Mutating a minibinder against a MarR family transcriptional regulator

A leucine stands out from a cluster of alanines on one helix of the target, a MarR family transcriptional regulator from an Acidobacteriota bacterium. Arginines and glutamates border this nonpolar patch, and a second helical stretch completes the site. All structures and binding effects here are computed, and none is measured.

Target sequence: MAKKISSTEFQALAELRYRIRLFLREGDAAARLAGLEPQQYLMLLAIRGLAPETPPKIQIFANRLALKHHSAVELVDRLEQRGYVKRTRSREDRREVLVSLLPRGEKLLERVVQQRIGELRASGRELVHAIEPLLRDVRTRNDGGRDKAVSSGQRVRSRSEKSNLPPR

Starting binder, 86 residues: NARKAAAEAAIRFLREQMRREPLSPEQTREGERKIRELRRAAAEADDDDDGDLLDALLSLAFFFNQQYPGQYMEFLEALERAMERA

That leucine is target Leu33, flanked by Ala29, Ala30 and Ala34, and the second stretch carries Arg111, Gln115 and Glu119. The binder meets them mainly with helices 3 and 4. Every mutation is made in the binder, on the best design so far, called the template.

Ala61Lys/Phe62Tyr changes neighbours on helix 3, where Ala61 grazes target Leu33 and Phe62 rests against target Glu119 and Ala122. This mutant is predicted to be a weaker binder than the template. It has no reliable pose, so its contacts are unknown. A lysine beside the nonpolar patch may be costly, though the added hydroxyl could also matter.

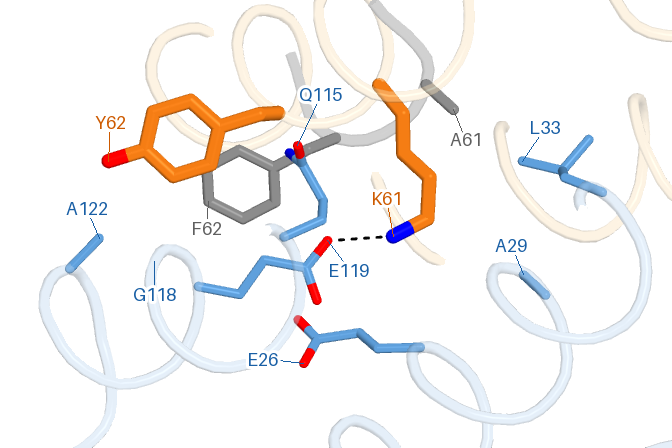
Ala61Lys/Phe62Tyr, with old side chains gray, new ones orange and target residues blue, including Leu33, Glu119 and Ala122. The close-ups each come from a single predicted structure, whose polar contacts are dashed; the description keeps to bonds found in a majority of the models.

In Leu54Val/Leu79Pro, the first leucine lies on helix 3 against target Ala34 and Arg111, and the second on helix 4 against target Leu33. Predicted binding deteriorates. The mutant cannot be placed with confidence. Valine has less reach and proline disrupts helices, so either could loosen the cover over the patch.

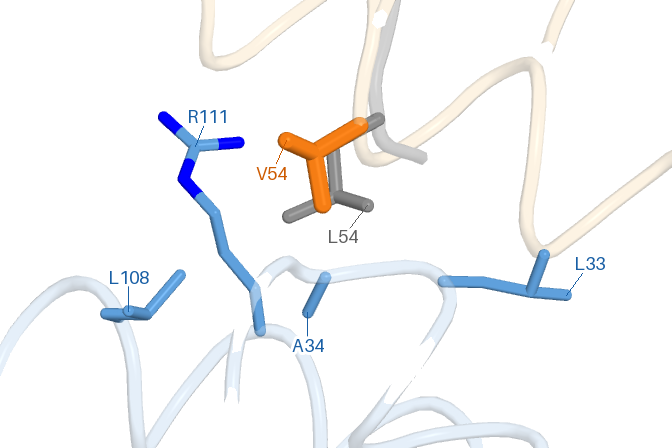
Leu54Val with target Leu33, Ala34, Leu108 and Arg111.

Asn65Pro/Pro69Lys replaces a helix 3 asparagine that hydrogen-bonds to target Glu26 and a helix 4 proline that brushes target Arg25. The mutant is modelled to bind far more loosely, and no dependable pose emerges. Proline cannot donate that hydrogen bond and may distort helix 3, while target Arg25 may repel the lysine.

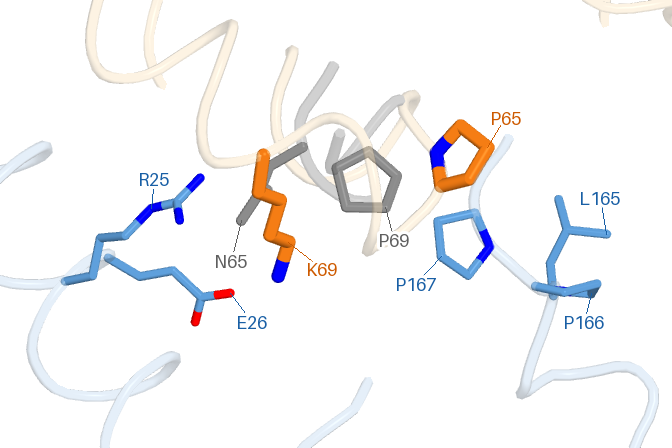
Asn65Pro/Pro69Lys laid onto the template's pose, near target Arg25 and Glu26.

Phe62Lys/Tyr72Glu puts charges in place of two rings, Phe62 against target Glu119 and Ala122, and Tyr72 of helix 4 against target Ala29. In the calculation, the pair hurts binding. The docking is uncertain, but lost ring packing plausibly outweighs any attraction between the lysine and target Glu119.

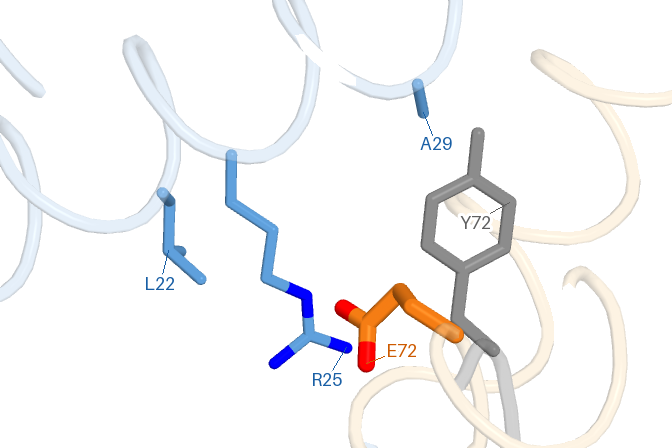
Tyr72Glu laid onto the template's pose, with target Leu22, Arg25 and Ala29.

Ser59Asn/Glu80Trp alters two glancing contacts, Ser59 of helix 3 with target Gln115 and Glu80 of helix 4 with target Arg32. The mutant is expected to be a weaker binder than the template. There is no trustworthy pose to explain why, though tryptophan may be too bulky here.

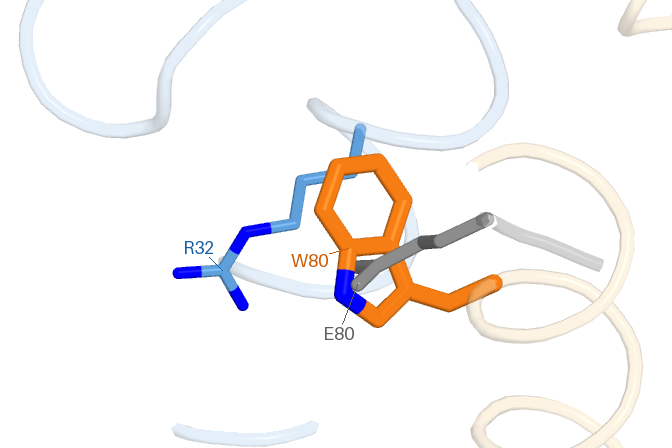
Glu80Trp beside target Arg32.

Arg3Leu replaces a helix 1 arginine that hydrogen-bonds to the backbone of target Ala34. Computed binding deteriorates, and the pose becomes uncertain. A leucine side chain cannot make that bond, which suggests that the arginine helps fix the binder at the end of the target helix.

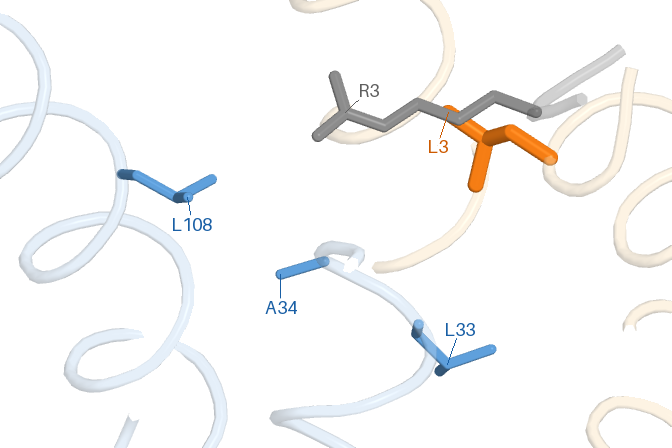
Arg3Leu with target Leu33, Ala34 and Leu108.

Leu58Phe/Met83Arg changes Leu58 of helix 3, which sits against target Ala30, Leu33 and Gln115, and Met83 of helix 4, which just reaches target Arg32. The mutant is predicted to bind more tightly and becomes the template. Phe58 keeps the leucine's partners and adds target Arg111, while Arg83 lies along target Arg32 and hydrogen-bonds to its backbone. The larger ring, the new bond or both could account for the gain.

The pose also shifts. Binder Arg3 gains a hydrogen bond to the backbone of target Leu33, binder Asp55 settles against target Arg111, and binder Phe62 trades target Glu119 for Gly118. Hydrogen bonds from binder Gly51 and Asn65 to target Arg111 and Glu26, respectively, are lost.

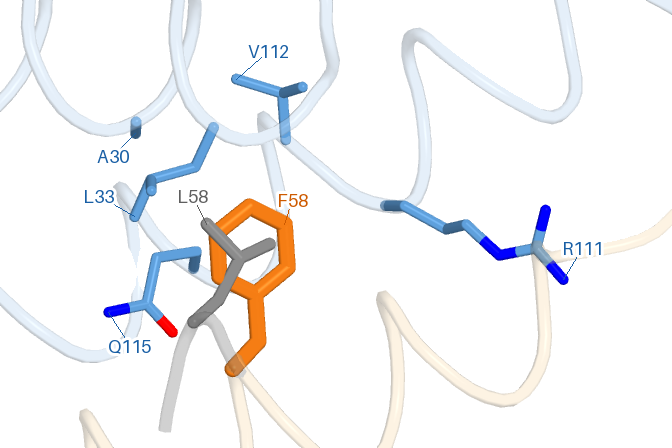
Leu58Phe among target Ala30, Leu33, Arg111 and Gln115.

Arg3Glu/Leu54Ile replaces the arginine now bonded to the backbone of target Leu33 and Ala34, and the leucine touching target Ala34 and Arg111. The pair badly hurts modelled binding and leaves no reliable pose. Glutamate cannot donate hydrogen bonds to backbone carbonyls, a likely cost in view of Arg3Leu, and the branched isoleucine may also fit poorly.

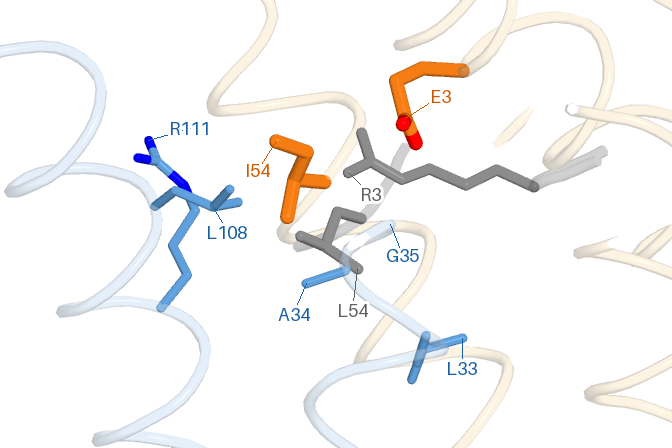
Arg3Glu/Leu54Ile with target Leu33, Ala34 and Arg111.

Leu79Ile/Glu80Gln makes conservative changes on helix 4, where Leu79 contacts target Leu33 and Glu80 now leans on target Arg32. This is computed to be a weaker binder than the template. Both new residues keep those partners, and binder Leu57 and Leu76 gain contact with target Leu33. However, binder Arg3 loses its bond to that leucine's backbone, and binder Leu76 and Arg83 lose packing against target Glu26 and Arg32, respectively. These mixed changes offer no clear explanation.

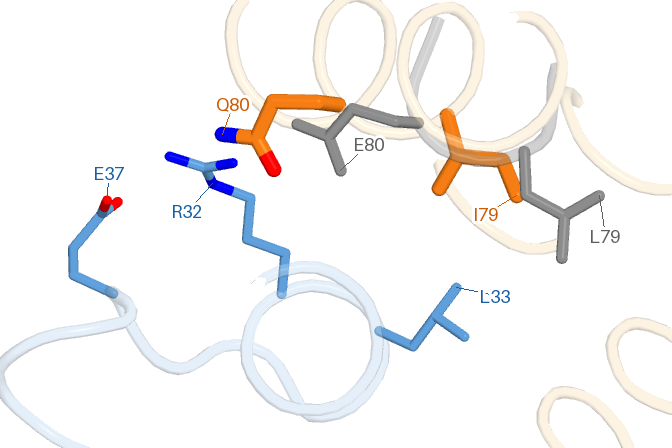
Leu79Ile/Glu80Gln with target Arg32, Leu33 and Glu37.

Glu80Ile/Glu84Arg removes two acids from helix 4, the first resting on target Arg32 and the second without a lasting partner. Predicted binding improves, and both mutations enter the template. Ile80 spans target Ala29, Arg32 and Leu33, whereas Arg84 makes no consistent contact. Binder Arg3 gives up its bond to target Leu33, and binder Arg83 its packing against target Arg32. Wider nonpolar coverage by isoleucine is a plausible cause, but it cannot be separated from the charge reversal at position 84.

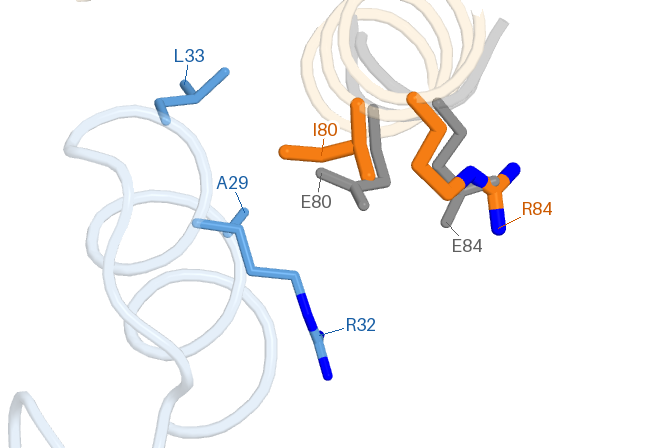
Glu80Ile/Glu84Arg with target Ala29, Arg32 and Leu33.

Leu54Phe/Phe62Ser enlarges the residue against target Ala34 and Arg111 and shrinks the one against target Gly118. The mutant is expected to bind much more loosely. Phe54 keeps only target Arg111, and Ser62 holds nothing steadily. Binder Arg3 loses its bond to target Ala34, and binder Asp55 its salt bridge and packing with target Arg111. New contacts from binder Phe58 to target Gln114 and binder Met73 to target Glu26 do not compensate. The ring may push the polar anchors away while serine leaves a gap.

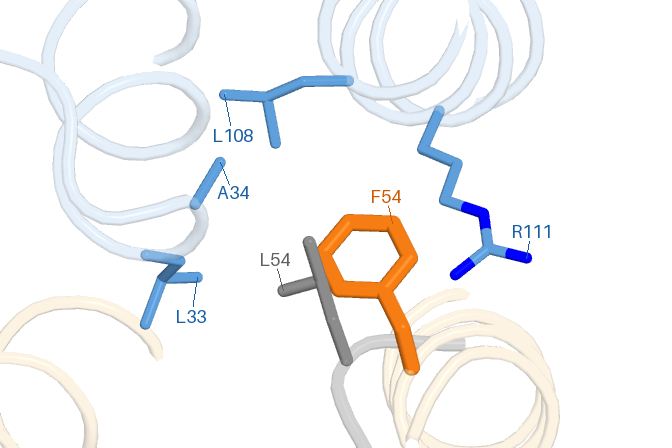
Leu54Phe with target Leu33, Ala34, Leu108 and Arg111.

Phe58Arg replaces the ring seated among target Ala30, Leu33, Arg111 and Gln115. This greatly hurts computed binding. Arg58 hydrogen-bonds to target Gln114 and still touches Gln115, but leaves Ala30 and Leu33 and lies near the positive Arg111. Elsewhere, binder Ile80 loses target Arg32 and binder Met73 gains target Glu26. An uncovered nonpolar patch and charge repulsion probably outweigh the new bond.

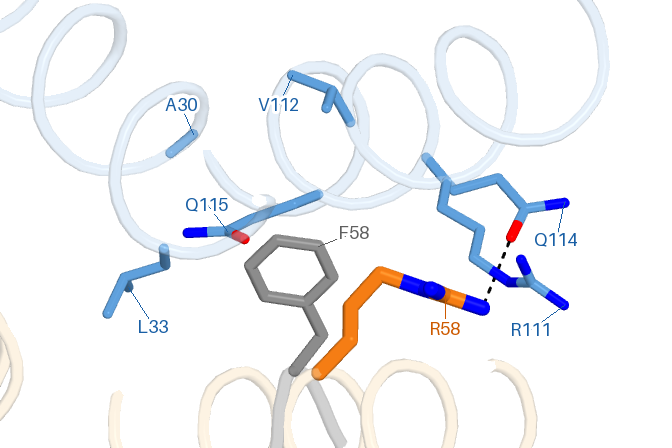
Phe58Arg among target Ala30, Leu33, Arg111, Gln114 and Gln115.

Phe62Leu trims the helix 3 ring that rests on target Gly118. The mutant is predicted to be a stronger binder than the template and takes its place. Leu62 touches target Gln115 and Glu119 as well as Gly118. Glycine leaves a shallow hollow on a helix, and leucine seems to fit this one better than a rigid ring does.

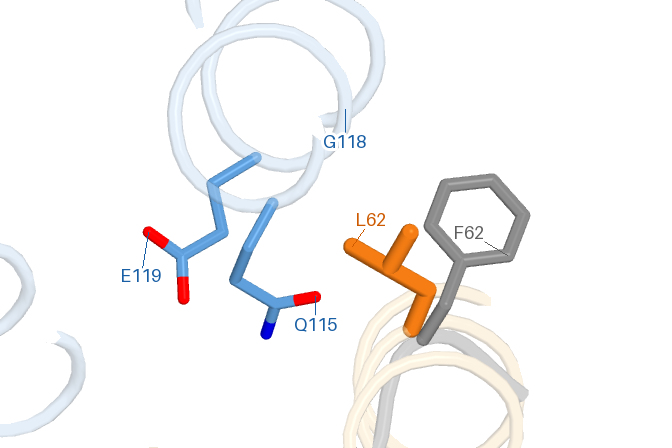
Phe62Leu with target Gln115, Gly118 and Glu119.

Asp55Tyr/Leu62Asn changes the helix 3 aspartate salt-bridged to target Arg111 and the leucine against target Gln115, Gly118 and Glu119. Modelled binding deteriorates. Tyr55 only skims target Arg111, which now pairs with binder Asp52, and Asn62 hydrogen-bonds to target Gln115 without the leucine's packing. The new polar links apparently fail to repay what the two positions lose.

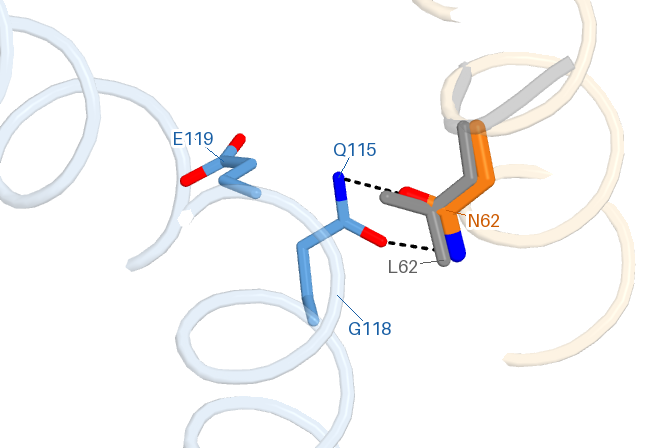
Leu62Asn with target Gln115, Gly118 and Glu119.

Met73Leu/Glu77Ser alters two helix 4 partners of target Arg25, the methionine lying against it and the glutamate forming a salt bridge. The mutant is predicted to bind about as well as the template, which is kept. Leu73 contacts target Leu22 instead, Ser77 has no regular partner, and binder Ile80 loses target Ala29. Either the salt bridge is worth little or the new leucine contact offsets the losses.

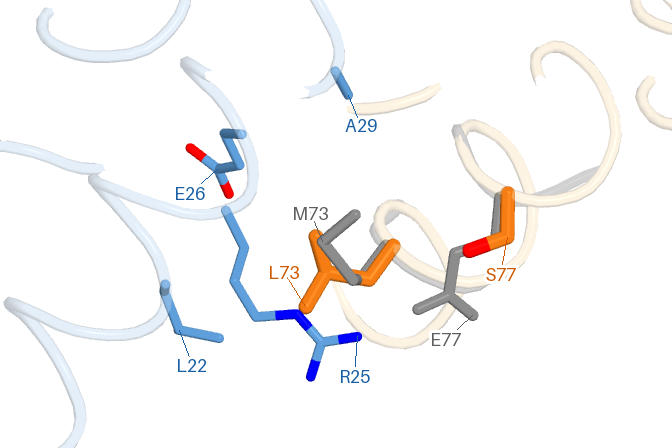
Met73Leu/Glu77Ser with target Leu22, Arg25, Glu26 and Ala29.

Met73Arg changes only the methionine against target Arg25. In the calculation, it hurts binding. Arg73 still lies against that arginine, but now two positive charges are close together, the likely source of the penalty.

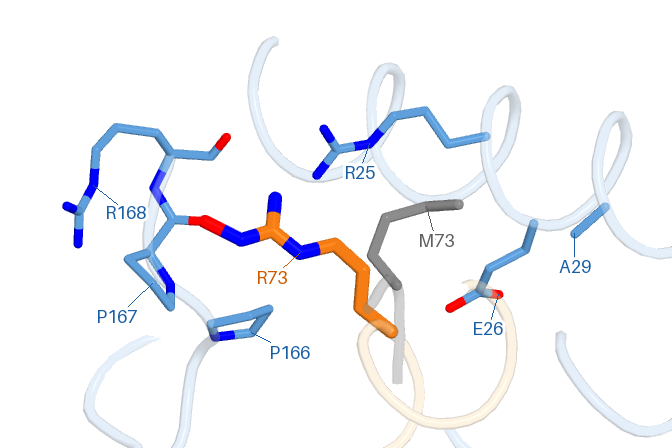
Met73Arg near target Arg25, Glu26 and Ala29.

The best design carries Leu58Phe/Phe62Leu/Glu80Ile/Met83Arg/Glu84Arg. It is predicted to bind far better than the starting binder, with a confidently modelled interface.

Final sequence: NARKAAAEAAIRFLREQMRREPLSPEQTREGERKIRELRRAAAEADDDDDGDLLDALFSLALFFNQQYPGQYMEFLEALIRARRRA

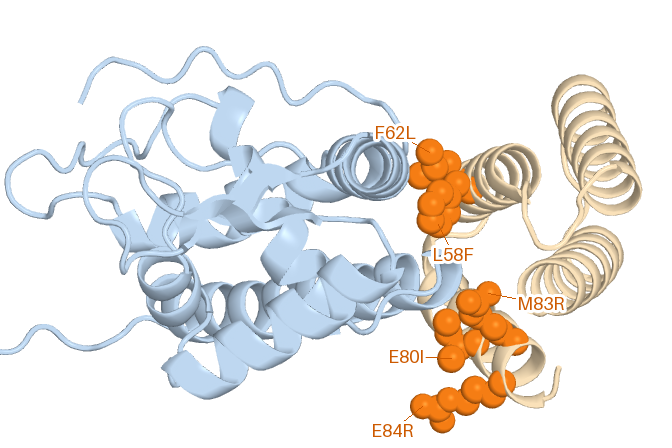
The whole final complex, target pale blue and binder pale orange, with side chains that differ from the start as orange spheres.

The predictions favor close nonpolar cover over target Leu33 and its neighbouring alanines, supplied by binder Leu54, Phe58, Leu76, Leu79 and Ile80. At binder position 62, facing target Gly118, they prefer leucine to phenylalanine. That is the only gain isolated by a single mutation, since Phe58 and Ile80 each arrive with a partner.

Around this core, they favor binder Arg3 and Arg83 bonding to the backbone of target Ala34 and Arg32, and binder Asp55 pairing with target Arg111. Binder Tyr72 offers a ring against target Glu26 and Glu119 and hydrogen bonds to target Gln115 and Glu119. Binder positions 73 and 77 appear more tolerant, and binder Arg84, which ends up near the like charge of target Arg32, has no demonstrated benefit of its own.

The predictions disfavor arginine at binder positions 58 and 73, where it faces target arginines, and the removal of binder Arg3. On the weaker evidence of paired mutations, they also disfavor new prolines in the contact helices, polar residues at binder position 62, and reshaping binder Leu54.